# Fitting a nanobody to tomato superoxide dismutase

How does a binder hold a surface made mostly of loops, where greasy side chains lie among charged groups and exposed backbone? Covering the greasy patches is favorable, but polar atoms that lose their water need new partners. This is the problem posed by a site on the chloroplastic Cu-Zn superoxide dismutase of tomato (Solanum lycopersicum). All structures and binding effects here are computed, not measured.

Target sequence: ATKKAVAVLKGNSNVEGVVTLSQDDDGPTTVNVRITGLAPGLHGFHLHEYGDTTNGCMSTGAHFNPNKLTHGAPGDEIRHAGDLGNIVANADGVAEVTLVDNQIPLTGPNSVVGRALVVHELEDDLGKGGHELSLTTGNAGGRLACGVVGLTPI

Starting nanobody: DVQLVESGGGLVQAGGSLRLSCAASGFTFSDSPLYWGRQAPGKGREWVSGISRIGGLTYYASSVKGRFTISRDNAKNTLYLQMNNLKPEDTALYYCATRPPSPSDYYISKFYWGQGTQVTVSS

Predicted complex (target, then binder):
Amino acid sequence: ATKKAVAVLKGNSNVEGVVTLSQDDDGPTTVNVRITGLAPGLHGFHLHEYGDTTNGCMSTGAHFNPNKLTHGAPGDEIRHAGDLGNIVANADGVAEVTLVDNQIPLTGPNSVVGRALVVHELEDDLGKGGHELSLTTGNAGGRLACGVVGLTPI
Amino acid sequence: DVQLVESGGGLVQAGGSLRLSCAASGFTFSDSPLYWGRQAPGKGREWVSGISRIGGLTYYASSVKGRFTISRDNAKNTLYLQMNNLKPEDTALYYCATRPPSPSDYYISKFYWGQGTQVTVSS
């Protein structure tokens, strides 16, 4: 059976978007991203632990990290579960991409339903930047927009 | 204080070339993404090109791709835009911009813009 989820990303800037997620049975999760209002180039894109927007995107907490590892790239063995890498905005400020990931399931004890997706102002250095924040946030800067991951029939 | 000073603009015939420079100071240049934007008379500001913090990843508006090349020299704290095969529609005030990283992910960094350098392409 296919589980489907959606997050509508908003914040205190003109950045906004819609992210849909789908997962067949215990397979990988497919993530379709369309976000607008971004500066051109790379933007860190992460799943954060809490779907709590009571203080905008700040209350969403840190990257979802059930295995208590350091920040990395999606392809790294050592990564947060929420480390979805970078998305790329074109010169019109639009990022549109499909990602596939095995660490953000929609069911089970590590389900990401009810957590948050966050797009950041800067490039995620994927844990390799040599900065004090590289192994925690990827030095990706502030949180431009975020949305709670909720179930959807479609 | 963040400073961005553009130079290299001027009047050029269609088909010609110009190289813009942006001298930067007051922030960690090598850890900051850099951008060129432009504003034509009567139009809003648009992004022209961008280059990643580490370099090597570049982004272009479709209207300039293949004609313009962005580059950075971290040793000189200077951003460049090579503009080839210029067209009258490239006439605009060209600005460089940056968003230096903040010390934490709780704050959104401010965009800083230069004063601009005028590029005028005659037919």
């Amino acid at each position: 059976a296919t589980k489907k989820a959606v997050a509508v990303l908003k914040g205190n800037s003109n950045v906004e978007g819609v992210v849909t997620l789908s997962q067949d049975d215990d397979g990988p999760t497919t993530v379709n991203v369309r976000i607008t209002g971004l500066a051109p180039g790379l933007h860190g894109f992460h799943l954060h632990e809490y779907g709590d927007t009571t203080n905008g995107c700040m209350s969403t907490g840190a990257h979802f990290n059930p295995n208590k590892l350091t920040h990395g790239a999606p392809g790294d063995e050592i990564r947060h579960a929420g480390d979805l890498g970078n998305i790329v905005a074109n010169a019109d400020g639009v990022a549109e991409v499909t990602l596939v990931d095995n660490q953000i399931p929609l069911t089970g004890p590590n389900s990401v339903v009810g957590r948050a997706l966050v797009v950041h102002e800067l490039e995620d250095d994927l844990g390799k930047g040599g900065h004090e924040l590289s192994l925690t946030t990827g030095n990706a800067g502030g949180r431009l927009a975020c949305g709670v991951v909720g179930l959807t029939p479609i | 204080d963040v400073q961005l000073v553009e130079s290299g603009g001027g009047l050029v015939q269609a088909g010609g070339s110009l190289r813009l420079s942006c001298a930067a100071s007051g922030f960690t240049f090598s850890d900051s993404p850099l951008y060129w934007g432009r504003q034509a008379p009567g139009k809003g500001r648009e992004w022209v090109s961008g280059i990643s913090r580490i370099g090597g990843l570049t982004y272009y508006a479709s209207s300039v791709k293949g004609r313009f090349t962005i580059s950075r020299d971290n040793a000189k704290n200077t951003l460049y835009l090579q503009m080839n095969n210029l067209k009258p529609e490239d006439t605009a005030l060209y600005y460089c911009a940056t968003r230096p990283p903040s010390p934490s992910d709780y704050y959104i960094s401010k965009f800083y813009w230069g004063q601009g350098t005028q590029v005028t392409v005659s037919s």

Residues are numbered sequentially along each chain, without an antibody scheme. The nanobody uses its three binding loops, CDR1 to CDR3, and some framework. Its R53, R99 and D105 start in salt bridges with target E123, E121 and R143, respectively, while its Y35 and W47 cover target P40. Each design is made from, and compared with, the best so far, called the reference.

## Y107N

Does Y107N weaken or strengthen the nanobody's grip?

Prediction: Neither, the grip is essentially unchanged.

Tyrosine and asparagine at this CDR3 position both merely graze target E121 and G142, so the ring probably has little to lose here. The reference stays.

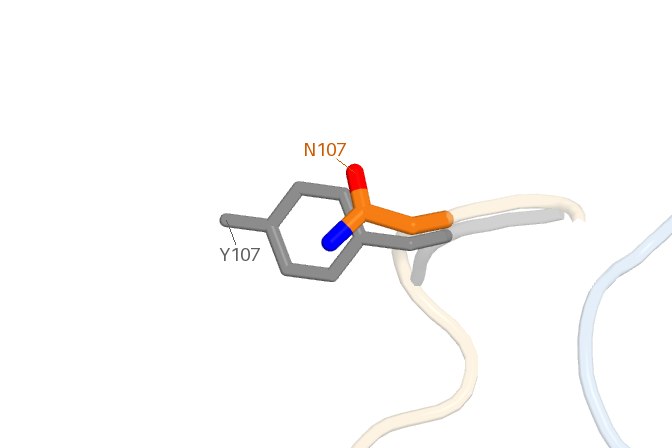
Y107N, with no target residue near enough to draw; close-ups show old side chains gray, new ones orange and target residues blue. Throughout, dashed lines are the polar contacts of just the one model drawn; the description keeps to bonds found in a majority of the models.

## D105E and I108V

Do D105E and I108V make a weaker binder?

Prediction: No, binding is about the same.

In CDR3, the longer E105 trades a salt bridge with target R143 for a hydrogen bond to T137. The smaller V108 keeps target G142 and L144 and exchanges R143 for E121. These trades may balance, and the pair is not kept.

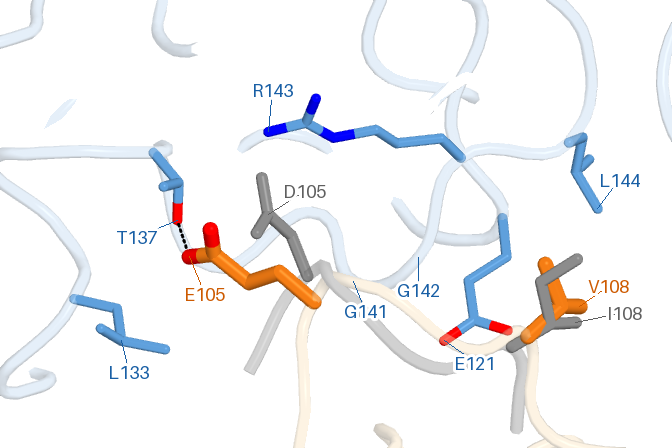
D105E and I108V near target T137, R143 and L144.

## P33M and Y106I

Would the design with P33M and Y106I be preferred over the reference?

Prediction: No, the reference binds better.

M33 in CDR1 keeps target L122 and adds E123, while I106 in CDR3 still meets target M58. Losing proline's rigidity or tyrosine's broad ring could be responsible, but the effects cannot be separated.

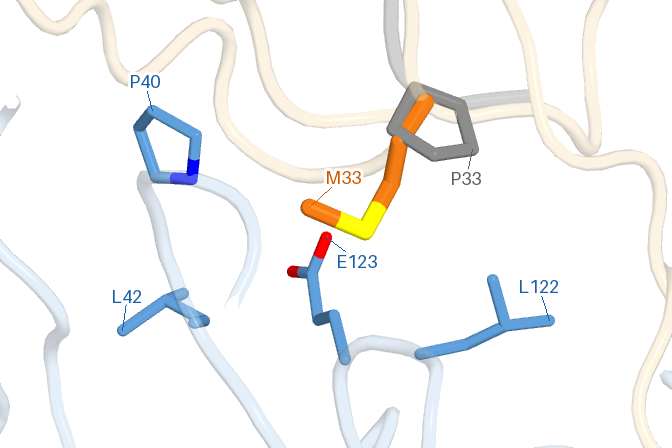
P33M beside target P40, L42, L122 and E123.

## S102L and I108V

Do S102L and I108V loosen or tighten the grip?

Prediction: They tighten it.

In CDR3, S102 skims target E121, whereas L102 has no lasting partner. V108 retains isoleucine's contacts with target G142, R143 and L144 and adds E121. Valine may fit more neatly, or leucine may shape the loop. Both pass into the new reference.

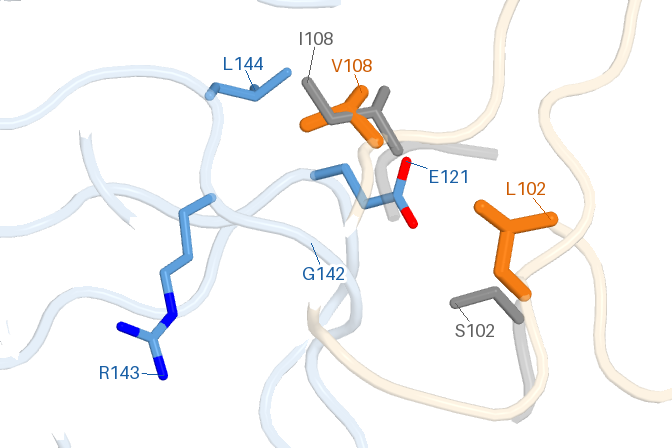
S102L and I108V with target E121, G142, R143 and L144.

## R53N and S109R

Is binding weaker with R53N and S109R?

Prediction: Yes, far weaker.

In the reference, R53 in CDR2 hydrogen-bonds to the backbone of target E123 and N139, and the backbone of S109 in CDR3 bonds to target E121. The new design cannot be placed reliably on the target. Asparagine may be too short, or arginine too bulky at 109.

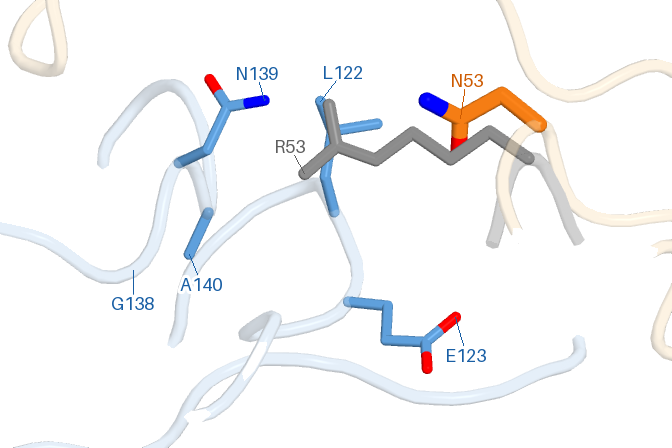
R53N near target L122, E123 and N139.

## I54Y and K110P

Would I54Y with K110P be the better choice for engaging the target?

Prediction: Yes, it binds slightly better.

In CDR2, I54 rests against target E123, while the longer tyrosine reaches D125. CDR3 position 110 makes no stable contact either way, though proline might stiffen the loop. This design becomes the reference.

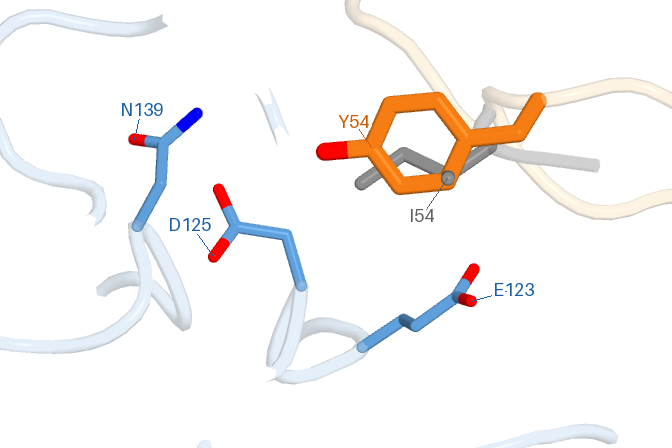
I54Y near target E123, D125 and N139.

## D105Q and V108Q

Do D105Q and V108Q weaken or strengthen the hold?

Prediction: They weaken it greatly.

Neutral Q105 keeps target T137 but loses aspartate's salt bridge and backbone hydrogen bond to R143. Q108 bonds to target R143's backbone but gives up E121 and G142. The lost charge, or a polar amide beside greasy target L144, could explain the drop.

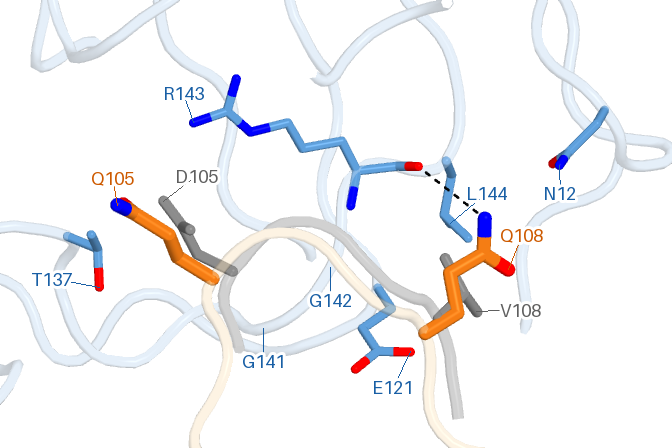
D105Q and V108Q among target E121, T137, R143 and L144.

## P110K

Does P110K make the nanobody a weaker binder?

Prediction: No, binding is essentially unchanged.

Neither residue holds a contact with the target. This reversal hints that Y54 supplies the earlier gain, although that gain is slight. P110 stays.

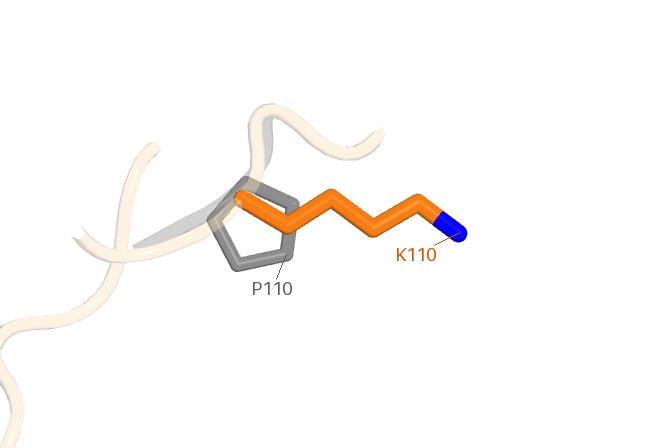
P110K, with no target residue close enough to show.

## Y54I and D105E

Would Y54I with D105E be preferred over the reference?

Prediction: No, neither binds better.

I54 lets go of target D125. E105 keeps target T137 and the backbone hydrogen bond to R143, but lacks the salt bridge. The lost contacts appear dispensable here, and the reference stands.

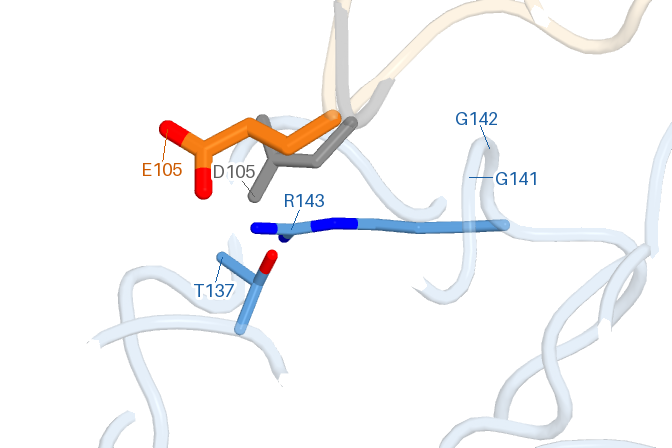
D105E beside target T137, G141, G142 and R143.

## Y54L and Y107D

Is the grip looser or tighter with Y54L and Y107D?

Prediction: Much looser.

L54 keeps target D125 and adds E123. Y107 lies against target M58 in this reference, whereas D107 only brushes target E121 and G142. Since neutral asparagine is tolerated in the starting design, repulsion from target E121 is plausible, though Y54L may contribute.

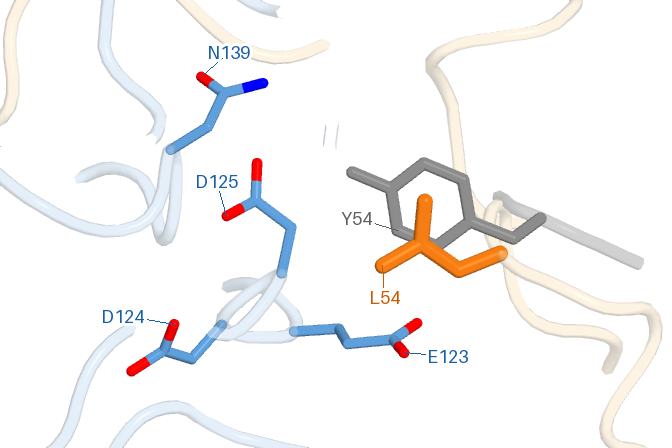
Y54L near target E123, D125 and N139.

## V108W

Does V108W weaken binding?

Prediction: Yes, by a large margin.

V108 nestles against target E121, G142 and L144. With tryptophan, no dependable bound arrangement emerges. This lone replacement suggests a space that accepts a compact branched side chain but cannot house a double ring.

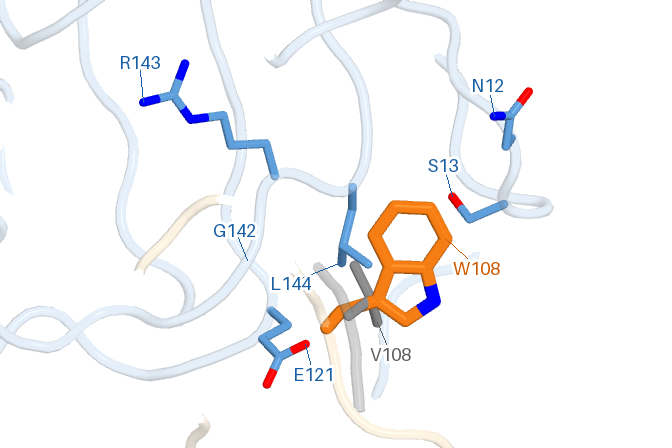
V108W among target E121, G142, R143 and L144.

## S52A

Would the S52A design be favored over the reference?

Prediction: Yes, it binds better.

S52 in CDR2 hardly reaches target E123, and alanine has no persistent contact. Its neighbor R53, however, gains close contact and a salt bridge with target E123. Removing the hydroxyl may let that arginine settle more favorably. A52 joins the reference.

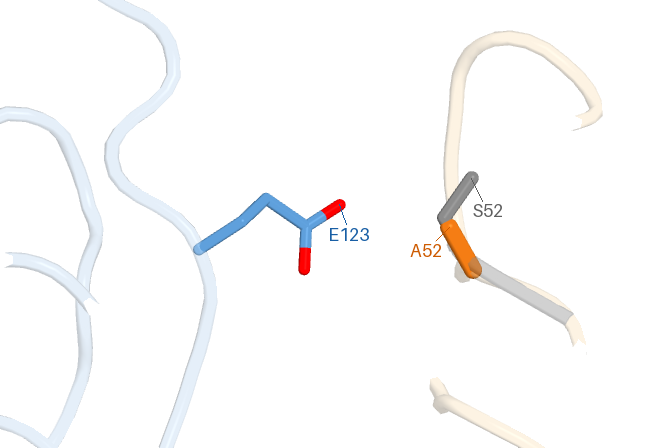
S52A beside target E123.

## Y54I and D105E alongside A52

With A52 present, do Y54I and D105E weaken or strengthen the grip?

Prediction: They weaken it.

Y54 now only skirts target E123 and N139, and I54 gains a backbone hydrogen bond to target E123. E105 keeps aspartate's contacts with target T137 and R143. The contacts do not explain why this previously neutral pair now hurts.

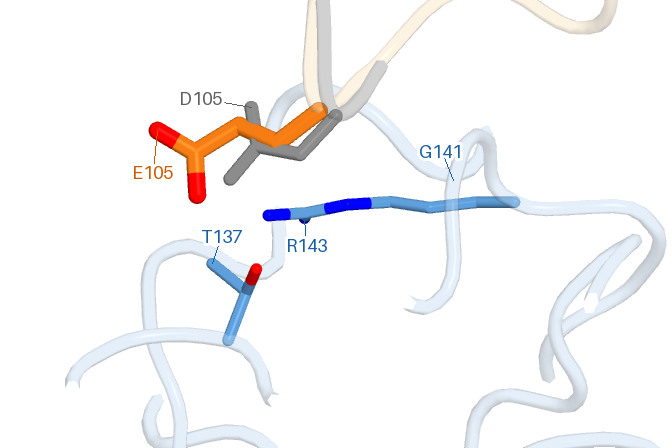
D105E near target T137, G141 and R143.

## A52S and D105E

Do A52S and D105E make a weaker binder?

Prediction: Yes, a weaker one.

E105 again preserves aspartate's contacts. As S52 returns to the edge of target E123, binder R53 loses its salt bridge there, though binder Y54 gains contacts. This fits the proposed benefit of alanine, without excluding a cost from D105E.

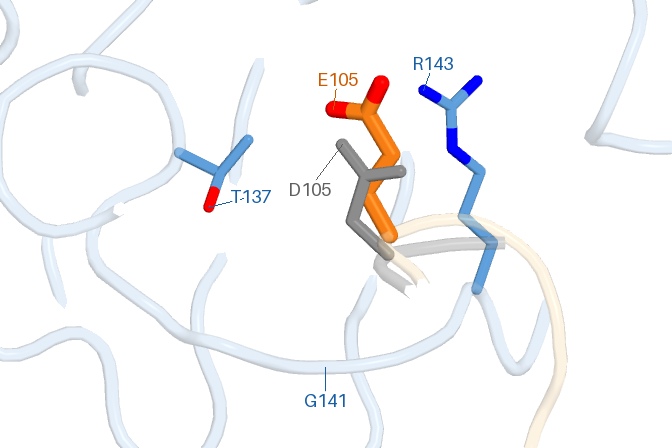
D105E with target T137, G141 and R143.

## Y54I and F111W

Would Y54I with F111W engage the target better than the reference?

Prediction: No, the reference binds better.

I54, like tyrosine, only grazes target E123, and W111 in CDR3 keeps phenylalanine's contact with target A39. Binder R53 loses its salt bridge to target E123, so the cost may be indirect.

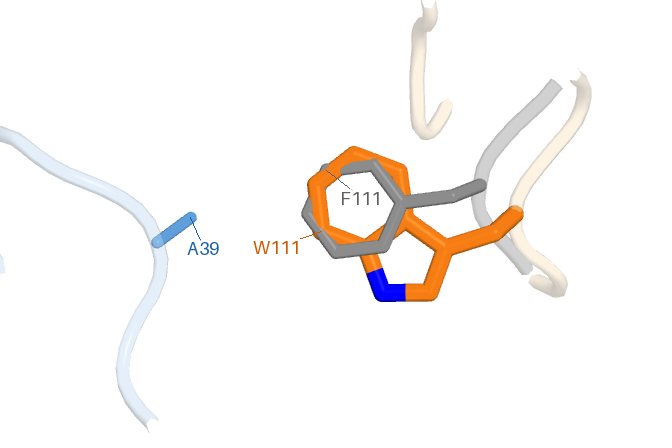
F111W beside target A39.

## P101L and Y106E

Do P101L and Y106E loosen or tighten the hold?

Prediction: They loosen it.

L101 in CDR3 keeps target L122 and adds H131 and N139. E106 still meets target M58 but loses tyrosine's packing and backbone hydrogen bond with R143. Leucine's added contacts may not repay the loss of an aromatic ring or of proline's stiffness.

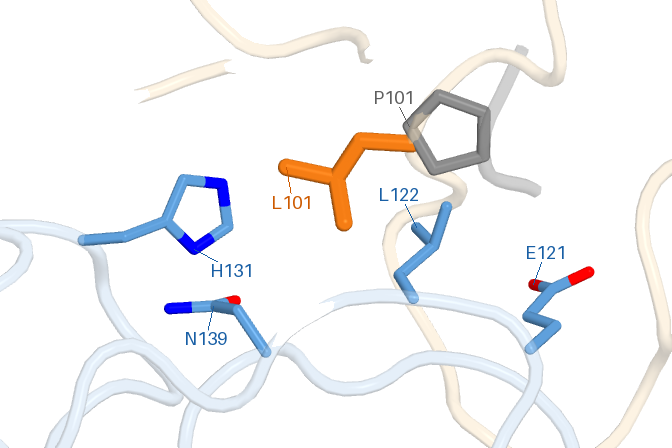
P101L near target E121, L122, H131 and N139.

## D105G and Y106D

Is the nanobody a weaker binder with D105G and Y106D?

Prediction: Yes, it is weaker.

Both positions lose their backbone hydrogen bonds to target R143. G105 also leaves target T137, while D106 keeps target M58. Binder Y107 and V108 shed contacts too, suggesting that this stretch of CDR3 sits less snugly.

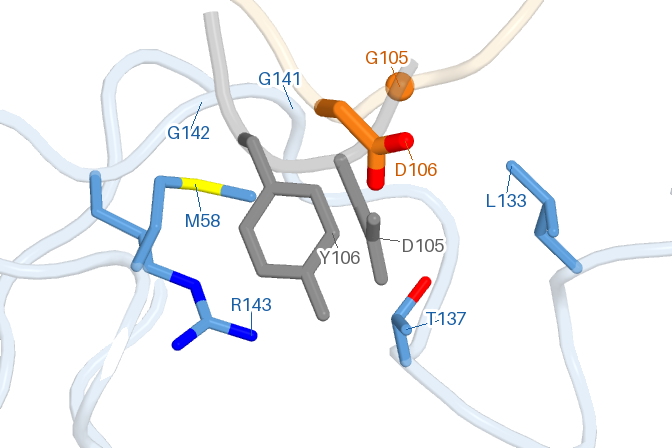
D105G and Y106D near target M58, T137 and R143.

## Y107H and F111W

Would Y107H with F111W be preferred over the reference?

Prediction: No, neither binds better.

Both replacements remain aromatic, with H107 still against target M58 and W111 against target A39. Binder Y106 loses its contacts with target R143, so those may not be essential. The reference stays.

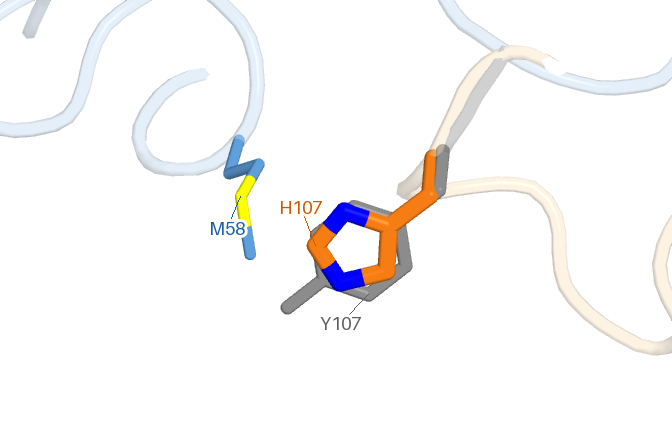
Y107H beside target M58.

## Y54H and Y106Q

Do Y54H and Y106Q weaken or strengthen the grip?

Prediction: They weaken it.

H54, like tyrosine, sits at the fringe of target E123. Q106 keeps target M58 but loses R143. The previous design tolerates that same loss, so the missing ring at 106 or the change at 54 may matter more.

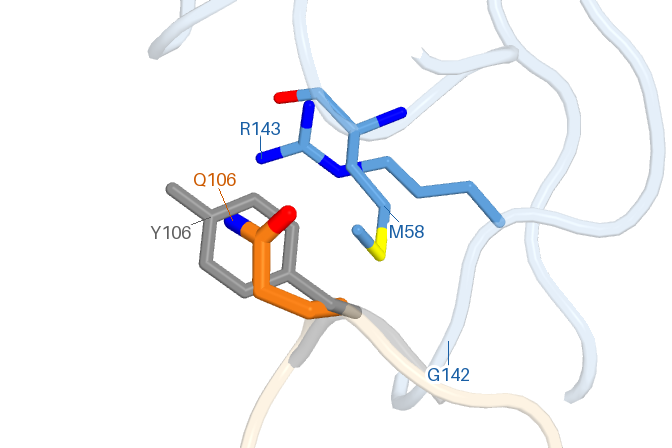
Y106Q near target M58, G142 and R143.

## The resulting nanobody

The best design overall carries S52A, I54Y, S102L, I108V and K110P. It is predicted to bind far better than the start, with moderate confidence in the modelled interface.

Final sequence: DVQLVESGGGLVQAGGSLRLSCAASGFTFSDSPLYWGRQAPGKGREWVSGIARYGGLTYYASSVKGRFTISRDNAKNTLYLQMNNLKPEDTALYYCATRPPLPSDYYVSPFYWGQGTQVTVSS

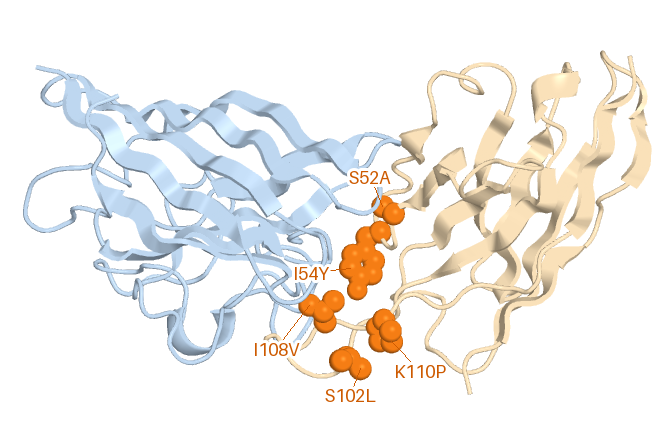
The final complex, with the target pale blue, the binder pale orange and side chains that differ from the start as orange spheres.

## What this target wants

The predictions favor nonpolar contacts interspersed with well-placed polar partners. In the best model, binder R53 and R99 pair with target E123 and E121, and the backbones of binder D105, Y106 and S109 bond to target R143 or E121. Binder prolines 33 and 101 meet target L122, while the aromatic Y35, W47, Y59 and F111 cover the target's A39 to G41 stretch. Several of these positions are never varied, so their preferences are untested.

On the binder, the favored choices are a small, branched, nonpolar residue at 108, alanine at 52 beside the long arginine at 53, and tyrosine at 106 against target M58. Aspartate at 105 and tyrosine at 54 are reasonable to keep, while 107 and 111 accept other rings and 110 accepts lysine or proline.

The clearest thing to avoid is tryptophan's bulk at 108. Paired replacements, where blame is less certain, also argue against glutamine there, an acid at 107, losing the ring at 106, or shortening R53 while enlarging S109. A neutral pair can turn costly after a nearby change, so each replacement is best judged in the design that will carry it.